The site on this HD domain-containing protein posed a problem of mixed chemistry. Its helices and loops set tryptophans and leucines beside glutamates, arginines and a lysine, so a binder had to cover greasy surface while accommodating charges of both signs. The binder here was a nanobody, and all its structures and outcomes came from prediction, with nothing measured.

Target: MSTNEVPRCGVDTVAEIARLFQLNGDSQYGGEDVSQLEHGLQAAWLAEQEEAGSELIAAALLHDIGHLLHHLPDDAPDNGIDDLHEQLAFEWLESRFPPEVLEPVRLHVQAKRYLCTAEDGYWESLSAPSKQSLELQGGPMSDQECEDYRANPHFKASLRLRRWDDLAKIDNLETPPIEHFLDYVQQVVVDCEPQS

Starting nanobody: QVQLVESGGGLVQPGGSLRLSCAASGFDIEKSVMSWVRQAPGEGFEWVSSIFRYGPRLDGDSAKGRFTTSRDDAKNTLYLQMSNLQPEDTGVYYCATGLFWLDLGGDGSWGQGTQVTVSS

Computed backbone of the complex, before any changes:
Amino acid sequence: MSTNEVPRCGVDTVAEIARLFQLNGDSQYGGEDVSQLEHGLQAAWLAEQEEAGSELIAAALLHDIGHLLHHLPDDAPDNGIDDLHEQLAFEWLESRFPPEVLEPVRLHVQAKRYLCTAEDGYWESLSAPSKQSLELQGGPMSDQECEDYRANPHFKASLRLRRWDDLAKIDNLETPPIEHFLDYVQQVVVDCEPQS
Amino acid sequence: QVQLVESGGGLVQPGGSLRLSCAASGFDIEKSVMSWVRQAPGEGFEWVSSIFRYGPRLDGDSAKGRFTTSRDDAKNTLYLQMSNLQPEDTGVYYCATGLFWLDLGGDGSWGQGTQVTVSS
Repeated sequence: MSTNEVPRCGVDTVAEIARLFQLNGDSQYGGEDVSQLEHGLQAAWLAEQEEAGSELIAAALLHDIGHLLHHLPDDAPDNGIDDLHEQLAFEWLESRFPPEVLEPVRLHVQAKRYLCTAEDGYWESLSAPSKQSLELQGGPMSDQECEDYRANPHFKASLRLRRWDDLAKIDNLETPPIEHFLDYVQQVVVDCEPQS
Repeated sequence: QVQLVESGGGLVQPGGSLRLSCAASGFDIEKSVMSWVRQAPGEGFEWVSSIFRYGPRLDGDSAKGRFTTSRDDAKNTLYLQMSNLQPEDTGVYYCATGLFWLDLGGDGSWGQGTQVTVSS
């Protein structure tokens, strides 16, 4: 850019998302029978089924985008990778989306800790890797942490996202293709204003 | 405005069957995600199953193979057909709109529940 920088445009962000899923979305989601792409599509579809609005549908599609951002060496320690994936996702989303997308994504990580305290049986239902990851994140929430979390303006949205995330491992579920959900992303991306 | 009224609960022996109904008013059940949720005595809420707009059904682990969720759009009524009931299925069964069946103060509407008791 010799004289002017081209402003970042929402169409460029949508295309970047499509490319990330195309290149990296076929990897397995955790130990489950779905791919990363399938997991994201199912979460977005669940949000759409509940008429959650464009911000939460986009948040659901994108909540695990950190797994598609390959910034780590191949030999990175497994236990540290989930925290780094979450941080990468937050950094990527913060520059591209408003708080109504970012904050549910940021907080849905904490929602797991909340549910371990607030919902009987939730901790016991977690797999051993999930329990280990949760302990690294700070363990089940204290009563004070639960009060603080419930007071957050995005509490309800983040808990909804946690539930869709937990459900989005459905074998053989047909969803619309990613292009369907990218229309919601286009509606909420931080964009350069069109010249009038 | 929105009302959900569950019925069909009762006392059954292990291995028995029940059909629960949820009569809905104030909205069209066919255009909504509908769920069954249960609460055993002294326990939290457990998601049982959902039926989605445009047809697919998603069942929780406890429901798979034994319970069938369906709806009759003409009667605006959701059903839960339960078979091979066991004592651990004892609890209050609720129908709800949406997938939010936790103590969040209700993004969706709930019914009053119907008691199912499985005992010899």

Numbering ran sequentially along each chain, without an antibody scheme. Mutated residues belonged to the nanobody, and the partners they touched to the target. Each candidate was built on and compared with the reference, the best design up to that point.

The first candidate combined L99D, F100Q and D107Y in CDR3. L99 had rested against E50 and L167, with a backbone hydrogen bond to E50. D107 had formed a salt bridge with K156, while F100 had no stable partner. The set was computed to be strongly unfavorable and was dropped. No reliable binding arrangement emerged. An aspartate beside E50 may have been repelled, though the mutations could not be separated.

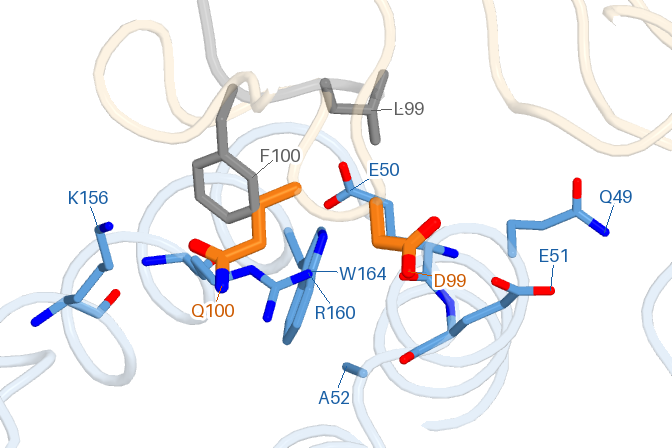
L99D and F100Q overlaid on the reference pose near target E50, R160 and W164, with old side chains gray, new ones orange and target residues blue. Each close-up shows one of several predicted models, with close polar atoms joined by dashes; the description keeps to bonds found in a majority of the models.

Y54D replaced a CDR2 tyrosine that had made no lasting contact. It was predicted to boost binding greatly and became the reference. D54 hydrogen-bonded to Q49, and nanobody L104 gained contact with R160. A small polar group probably suited the glutamine's amide better than an unengaged ring had.

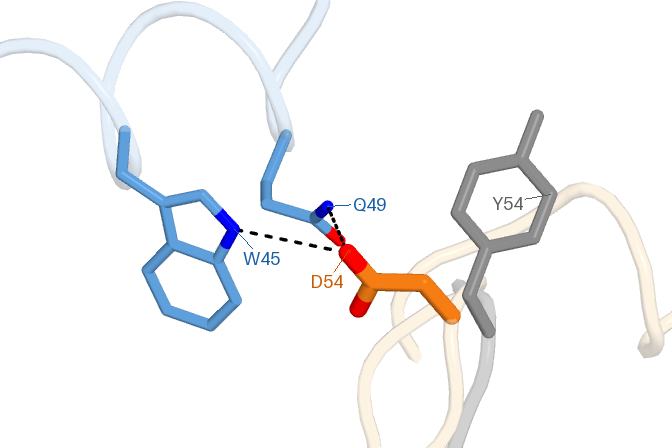
Y54D with target W45 and Q49.

Next came L58Q, L99T and L104I. CDR2's L58 had touched I170, L99 had met E50 and L167, and L104 had lain along K156, L159 and R160. Predicted binding diminished sharply, and the reference stayed. Q58 and T99 kept their partners, with T99 adding a hydrogen bond to E50, but the pose moved. I104 met F155 and K156, and nanobody D103 lost its salt bridge to R163. The added bond may have been poor compensation for lost nonpolar surface.

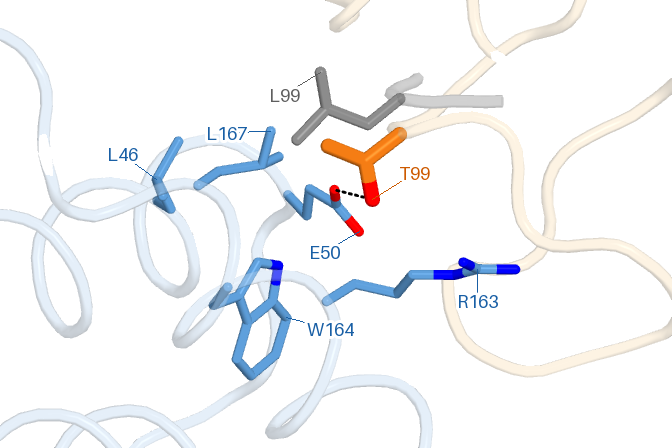
L99T with target L46, E50 and L167.

F52M, D103P and L104I were tried together. CDR2's F52 had covered W45, L46 and Q49. D103 had paired with R163 while sitting near the like-charged E119, and L104 had spanned K156, L159 and R160. The candidate was computed to be neutral and was not kept. M52 retained W45 and Q49, while P103 and I104 had no stable partners. New contacts from nanobody L99 to L46 and L102 to R163 may have offset the losses.

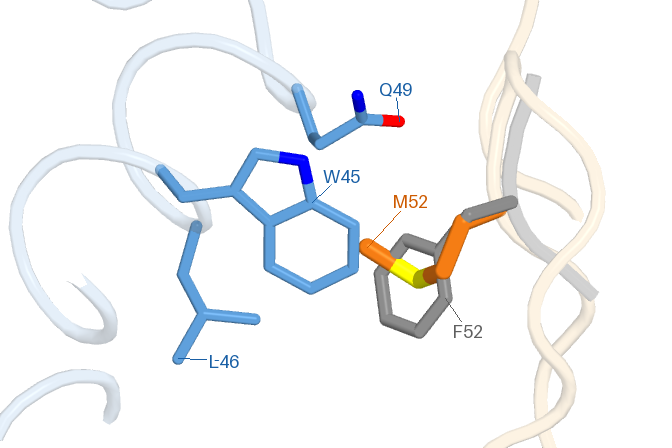
F52M with target W45, L46 and Q49.

Another candidate carried V33L, F52L and D107E. V33 in CDR1 had touched Q49, F52 had met W45, L46 and Q49, and D107 was by now unengaged. The combination was computed to be unfavorable and was set aside. L33 still reached Q49, L52 kept W45 and Q49, and E107 found nothing. The D54 hydrogen bond to Q49 disappeared, perhaps because the two leucines fitted awkwardly around that glutamine.

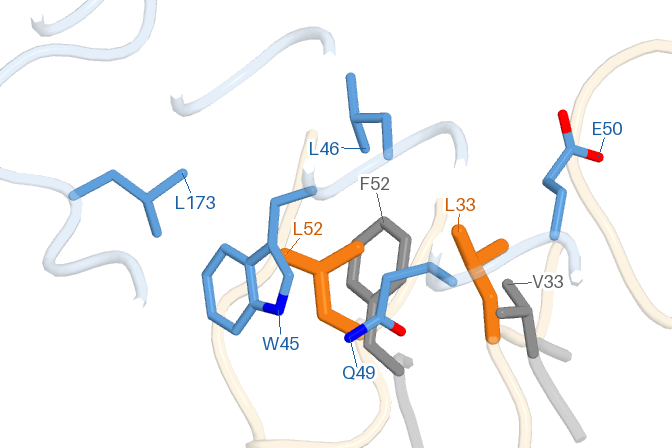
F52L and V33L with target W45, L46 and Q49.

F52D, W101R and D103E followed. F52 had covered the patch around W45, CDR3's W101 had hydrogen-bonded to E50 and leaned on R163, and D103 had paired with R163. A large loss of binding was predicted, so none was retained. The complex could not be modelled with confidence. Placing a carboxylate against nonpolar surface and an arginine beside R163 were both plausible costs.

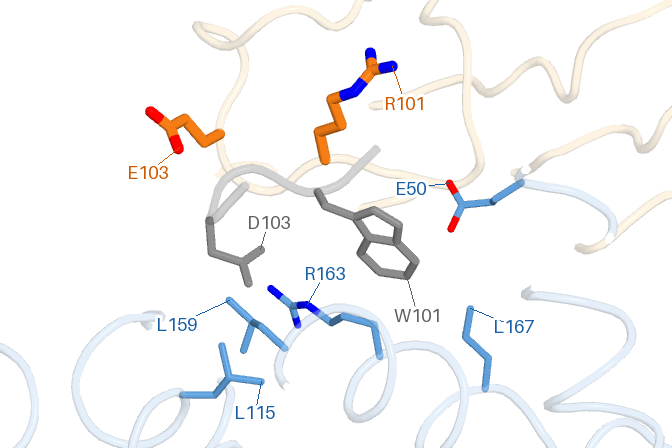
D103E and W101R overlaid on the reference pose near target E50, R163 and L167.

E30S, F52M and P56T altered CDR1 and CDR2. E30 had lacked a partner, F52 had touched W45, L46 and Q49, and P56 had touched W45 and L173. This set was predicted to boost binding and became the reference. S30 stayed free, M52 met W45 and Q49, and T56 kept only W45. The backbone of D54 gained a hydrogen bond to Q49, while nanobody R53 lost one to that residue's backbone. Replacing proline may have let the loop settle, but no single mutation could be credited.

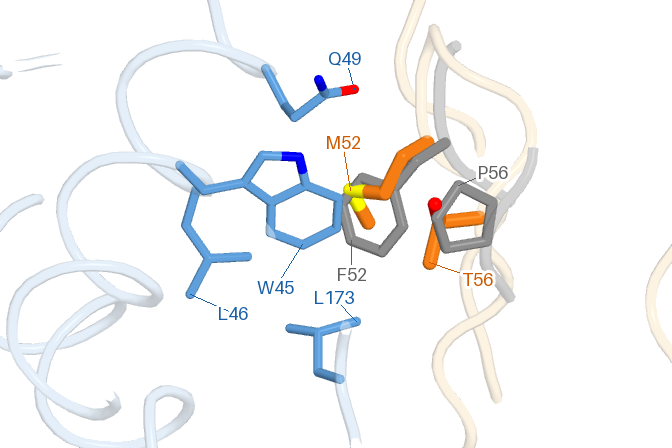
F52M and P56T with target W45, Q49 and L173.

L102T changed a CDR3 leucine with no consistent target contact. Predicted binding was essentially unchanged, and the leucine stayed. T102 only grazed R163, which suggested that the position contributed little in this reference.

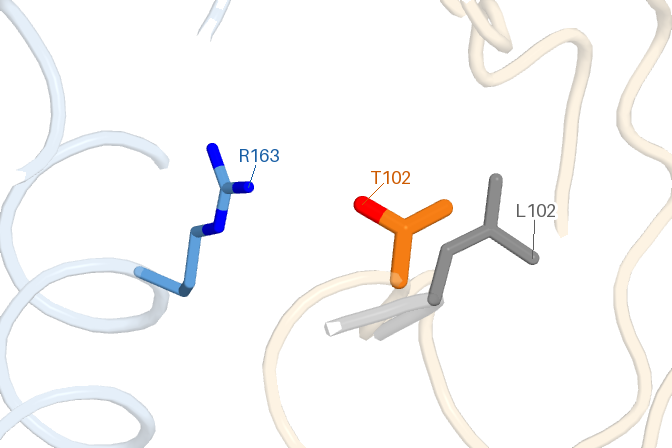
L102T with target R163.

D54P, W101P and L104I were then combined. D54 had hydrogen-bonded to W45 and, through its backbone, to Q49. W101 had leaned on R163, and L104 on K156, L159 and R160. The computed effect was neutral, leaving the reference in place. P54 rested against W45, P101 had no partner and I104 kept only K156. R53 regained its bond to the Q49 backbone and D103 settled against L159 and R163, possibly in compensation. The tolerance for proline suggested that Y54D had helped partly by removing the tyrosine.

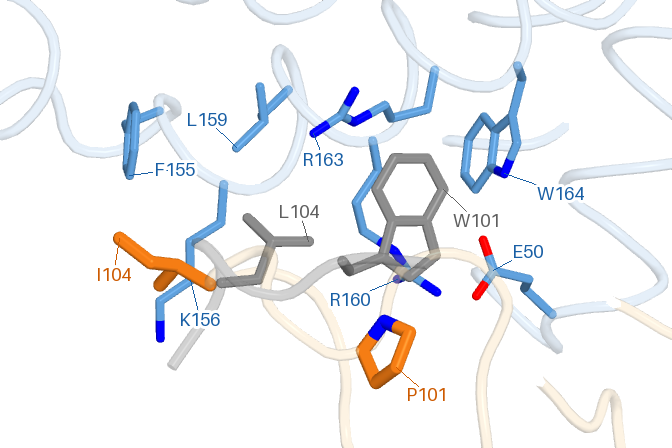
L104I and W101P with target K156, L159, R160 and R163.

The next candidate held L58I, F100R and G105D. L58 had touched W45 and I170, F100 had brushed R163, and G105 had been unengaged. It was computed to be favorable, and all three mutations were carried forward. I58 kept both partners, R100 formed a salt bridge with E50 despite lying near R160, and D105 met K156 as L104 released it. Nanobody framework F45 gained a backbone-to-backbone hydrogen bond with D120, and L102 reached E119. Better charge matching was a likely contributor, although no mutation was tested alone.

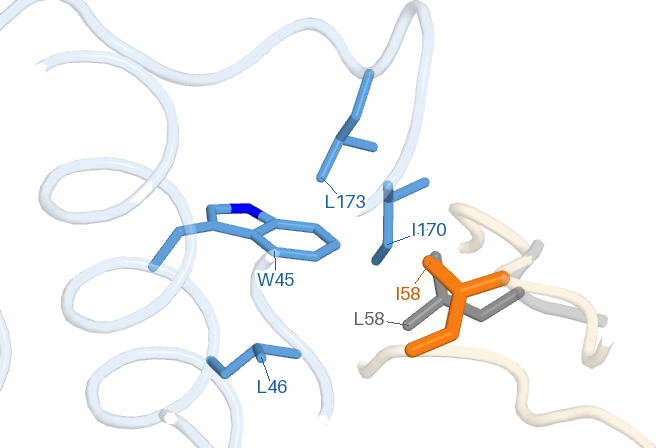
L58I with target W45, L46 and I170.

R53Y, D54S and D107Y came next. R53 had formed a salt bridge with E51 and lain against Q49, with a backbone hydrogen bond to it. D54 had bonded to Q49 through both side chain and backbone, and D107 had been free. The trio was predicted to diminish binding severely and was discarded. Y53 merely touched Q49, S54 kept a side-chain bond to it, and Y107 found no partner. Losing the E51 charge pair and the backbone bonds probably loosened CDR2.

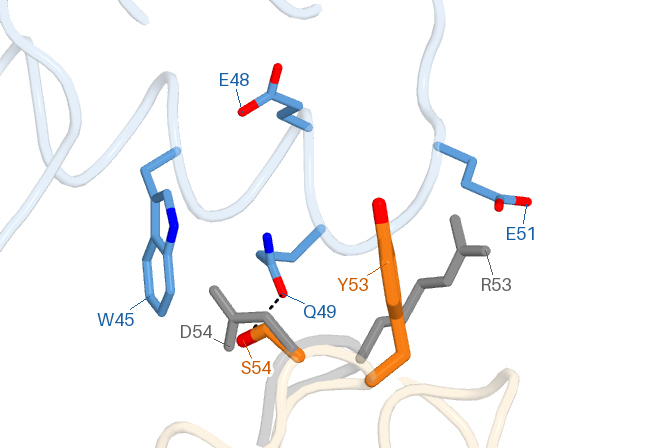
R53Y and D54S with target E48, Q49 and E51.

L102T was tried again, now that L102 lay against E119. On this reference it was computed to be unfavorable and was not adopted. The pose shifted, and T102 hydrogen-bonded to E50 and R160 while touching R163 and W164. V33 lost Q49 and E50, and the F45 bond to D120 broke. The new polar contacts apparently came at the expense of a better overall placement.

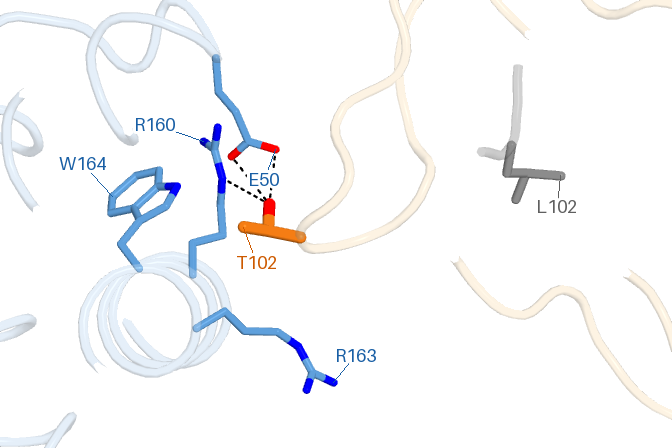
L102T with target E50, R160, R163 and W164, the earlier binder overlaid on the new pose.

W101P alone replaced the ring that had covered R163 and L167. Binding was predicted to diminish, so the tryptophan remained. P101 only skimmed R163, while V33 lost E50 and R53 no longer lay against Q49. Proline probably could not replace that broad surface, and its earlier tolerance may have depended on the accompanying mutations or the older reference.

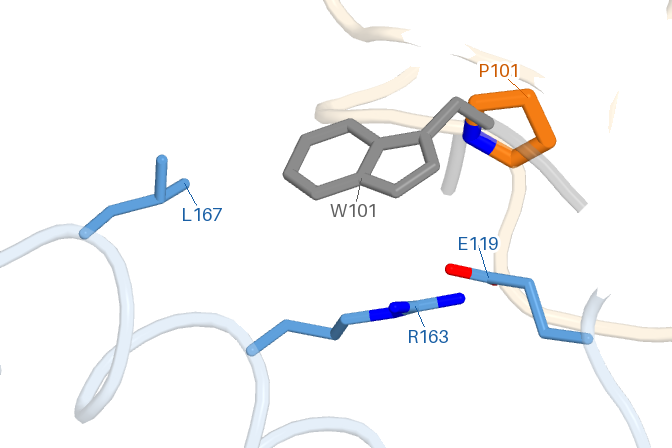
W101P with target E119, R163 and L167.

L104Q put an amide where leucine had touched L159. The prediction showed no appreciable change, and the reference stood. Q104 had no lasting partner, implying that the L159 contact was dispensable.

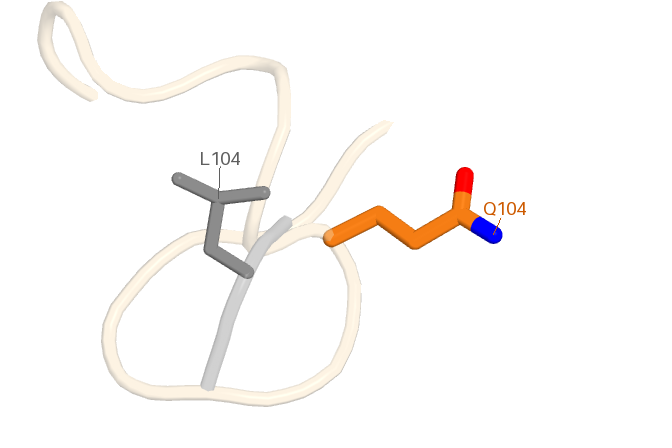
L104Q with the earlier binder overlaid on the new pose and no target residue near enough to draw.

T56F enlarged a CDR2 residue that had touched W45. It was computed to be unfavorable and was left behind. F56 reached W45, I170 and L173, but the D54 side-chain bond to Q49 was lost. The ring may have gained nonpolar contact by displacing its own loop.

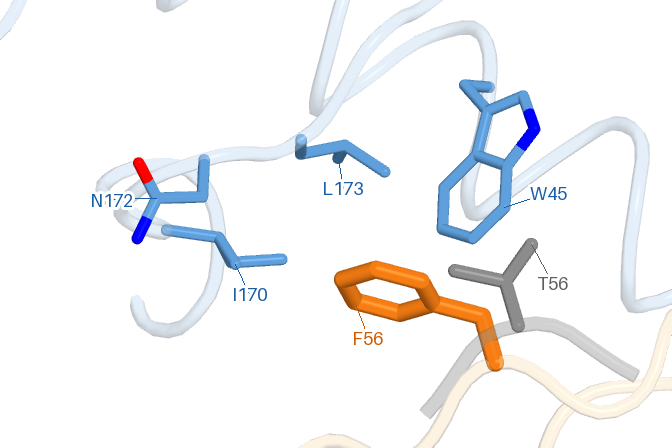
T56F with target W45, I170 and L173.

W101P, L102T and L104A changed CDR3 residues that had met R163 and L167, E119, and L159, respectively. Together they were predicted to diminish binding and were not kept. In a shifted pose, P101 and T102 had no partners, while A104 touched E119 and bonded to it through its backbone. The F45 bond to D120 and the L99 bond to E50 both vanished, suggesting that the trimmed loop no longer held its position.

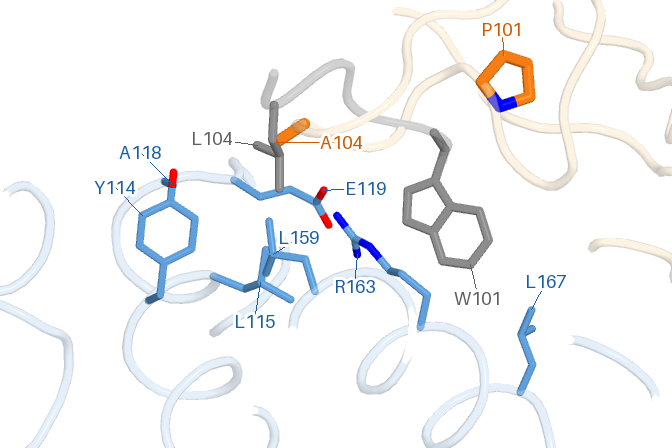
L104A and W101P with target E119, L159, R163 and L167.

G98I added a branched side chain where a CDR3 glycine had lightly touched E50. The computed result was unfavorable, and glycine was retained. I98 found no partner, V33 lost E50, and L99 lost its backbone bond to E50, although R100 gained L167. Glycine probably allowed a close approach or backbone shape that isoleucine could not.

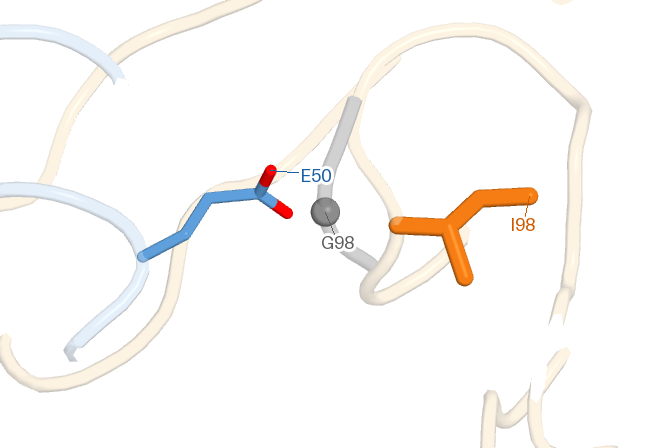
G98I with target E50.

The best design overall carried E30S, F52M, Y54D, P56T, L58I, F100R and G105D. Its interface was modelled with confidence, and it was predicted to bind far better than the start.

Final nanobody: QVQLVESGGGLVQPGGSLRLSCAASGFDISKSVMSWVRQAPGEGFEWVSSIMRDGTRIDGDSAKGRFTTSRDDAKNTLYLQMSNLQPEDTGVYYCATGLRWLDLDGDGSWGQGTQVTVSS

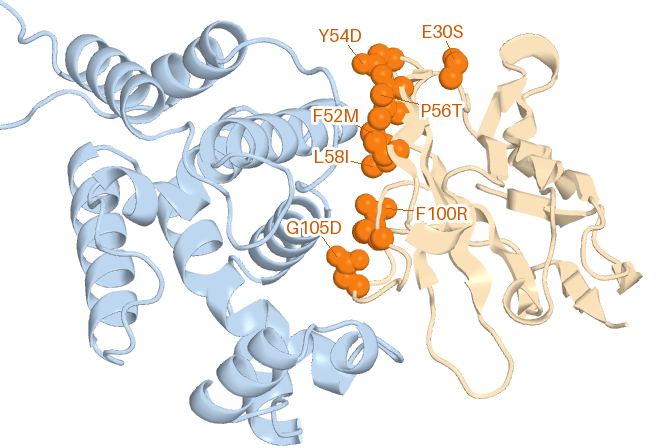
The final complex, with the target pale blue, the nanobody pale orange and side chains that differ from the start as orange spheres.

The predictions favored a binder organized around target Q49, E50 and E51. In CDR2, that meant arginine at 53 facing E51, a compact residue such as aspartate at 54 bonding to Q49, and moderately sized, uncharged side chains at 52, 56 and 58 over W45. In CDR3, they favored glycine at 98, leucine at 99 against L46, E50 and L167, arginine at 100 paired with E50, tryptophan at 101 across R163 and L167, and leucine at 102 against E119. Nanobody V33, F45 and W47 completed the interface at Q49 and E50, D120, and L167, respectively, while position 104 was more forgiving.

The predictions disfavored bulk at 56 or 98 and, on the final design, proline at 101 or threonine at 102. Acids at 52 or 99 and loss of R53 also looked costly, though they were seen only in combinations. Extra contacts were generally not favored when they disturbed the hydrogen bonds to Q49, E50 or D120.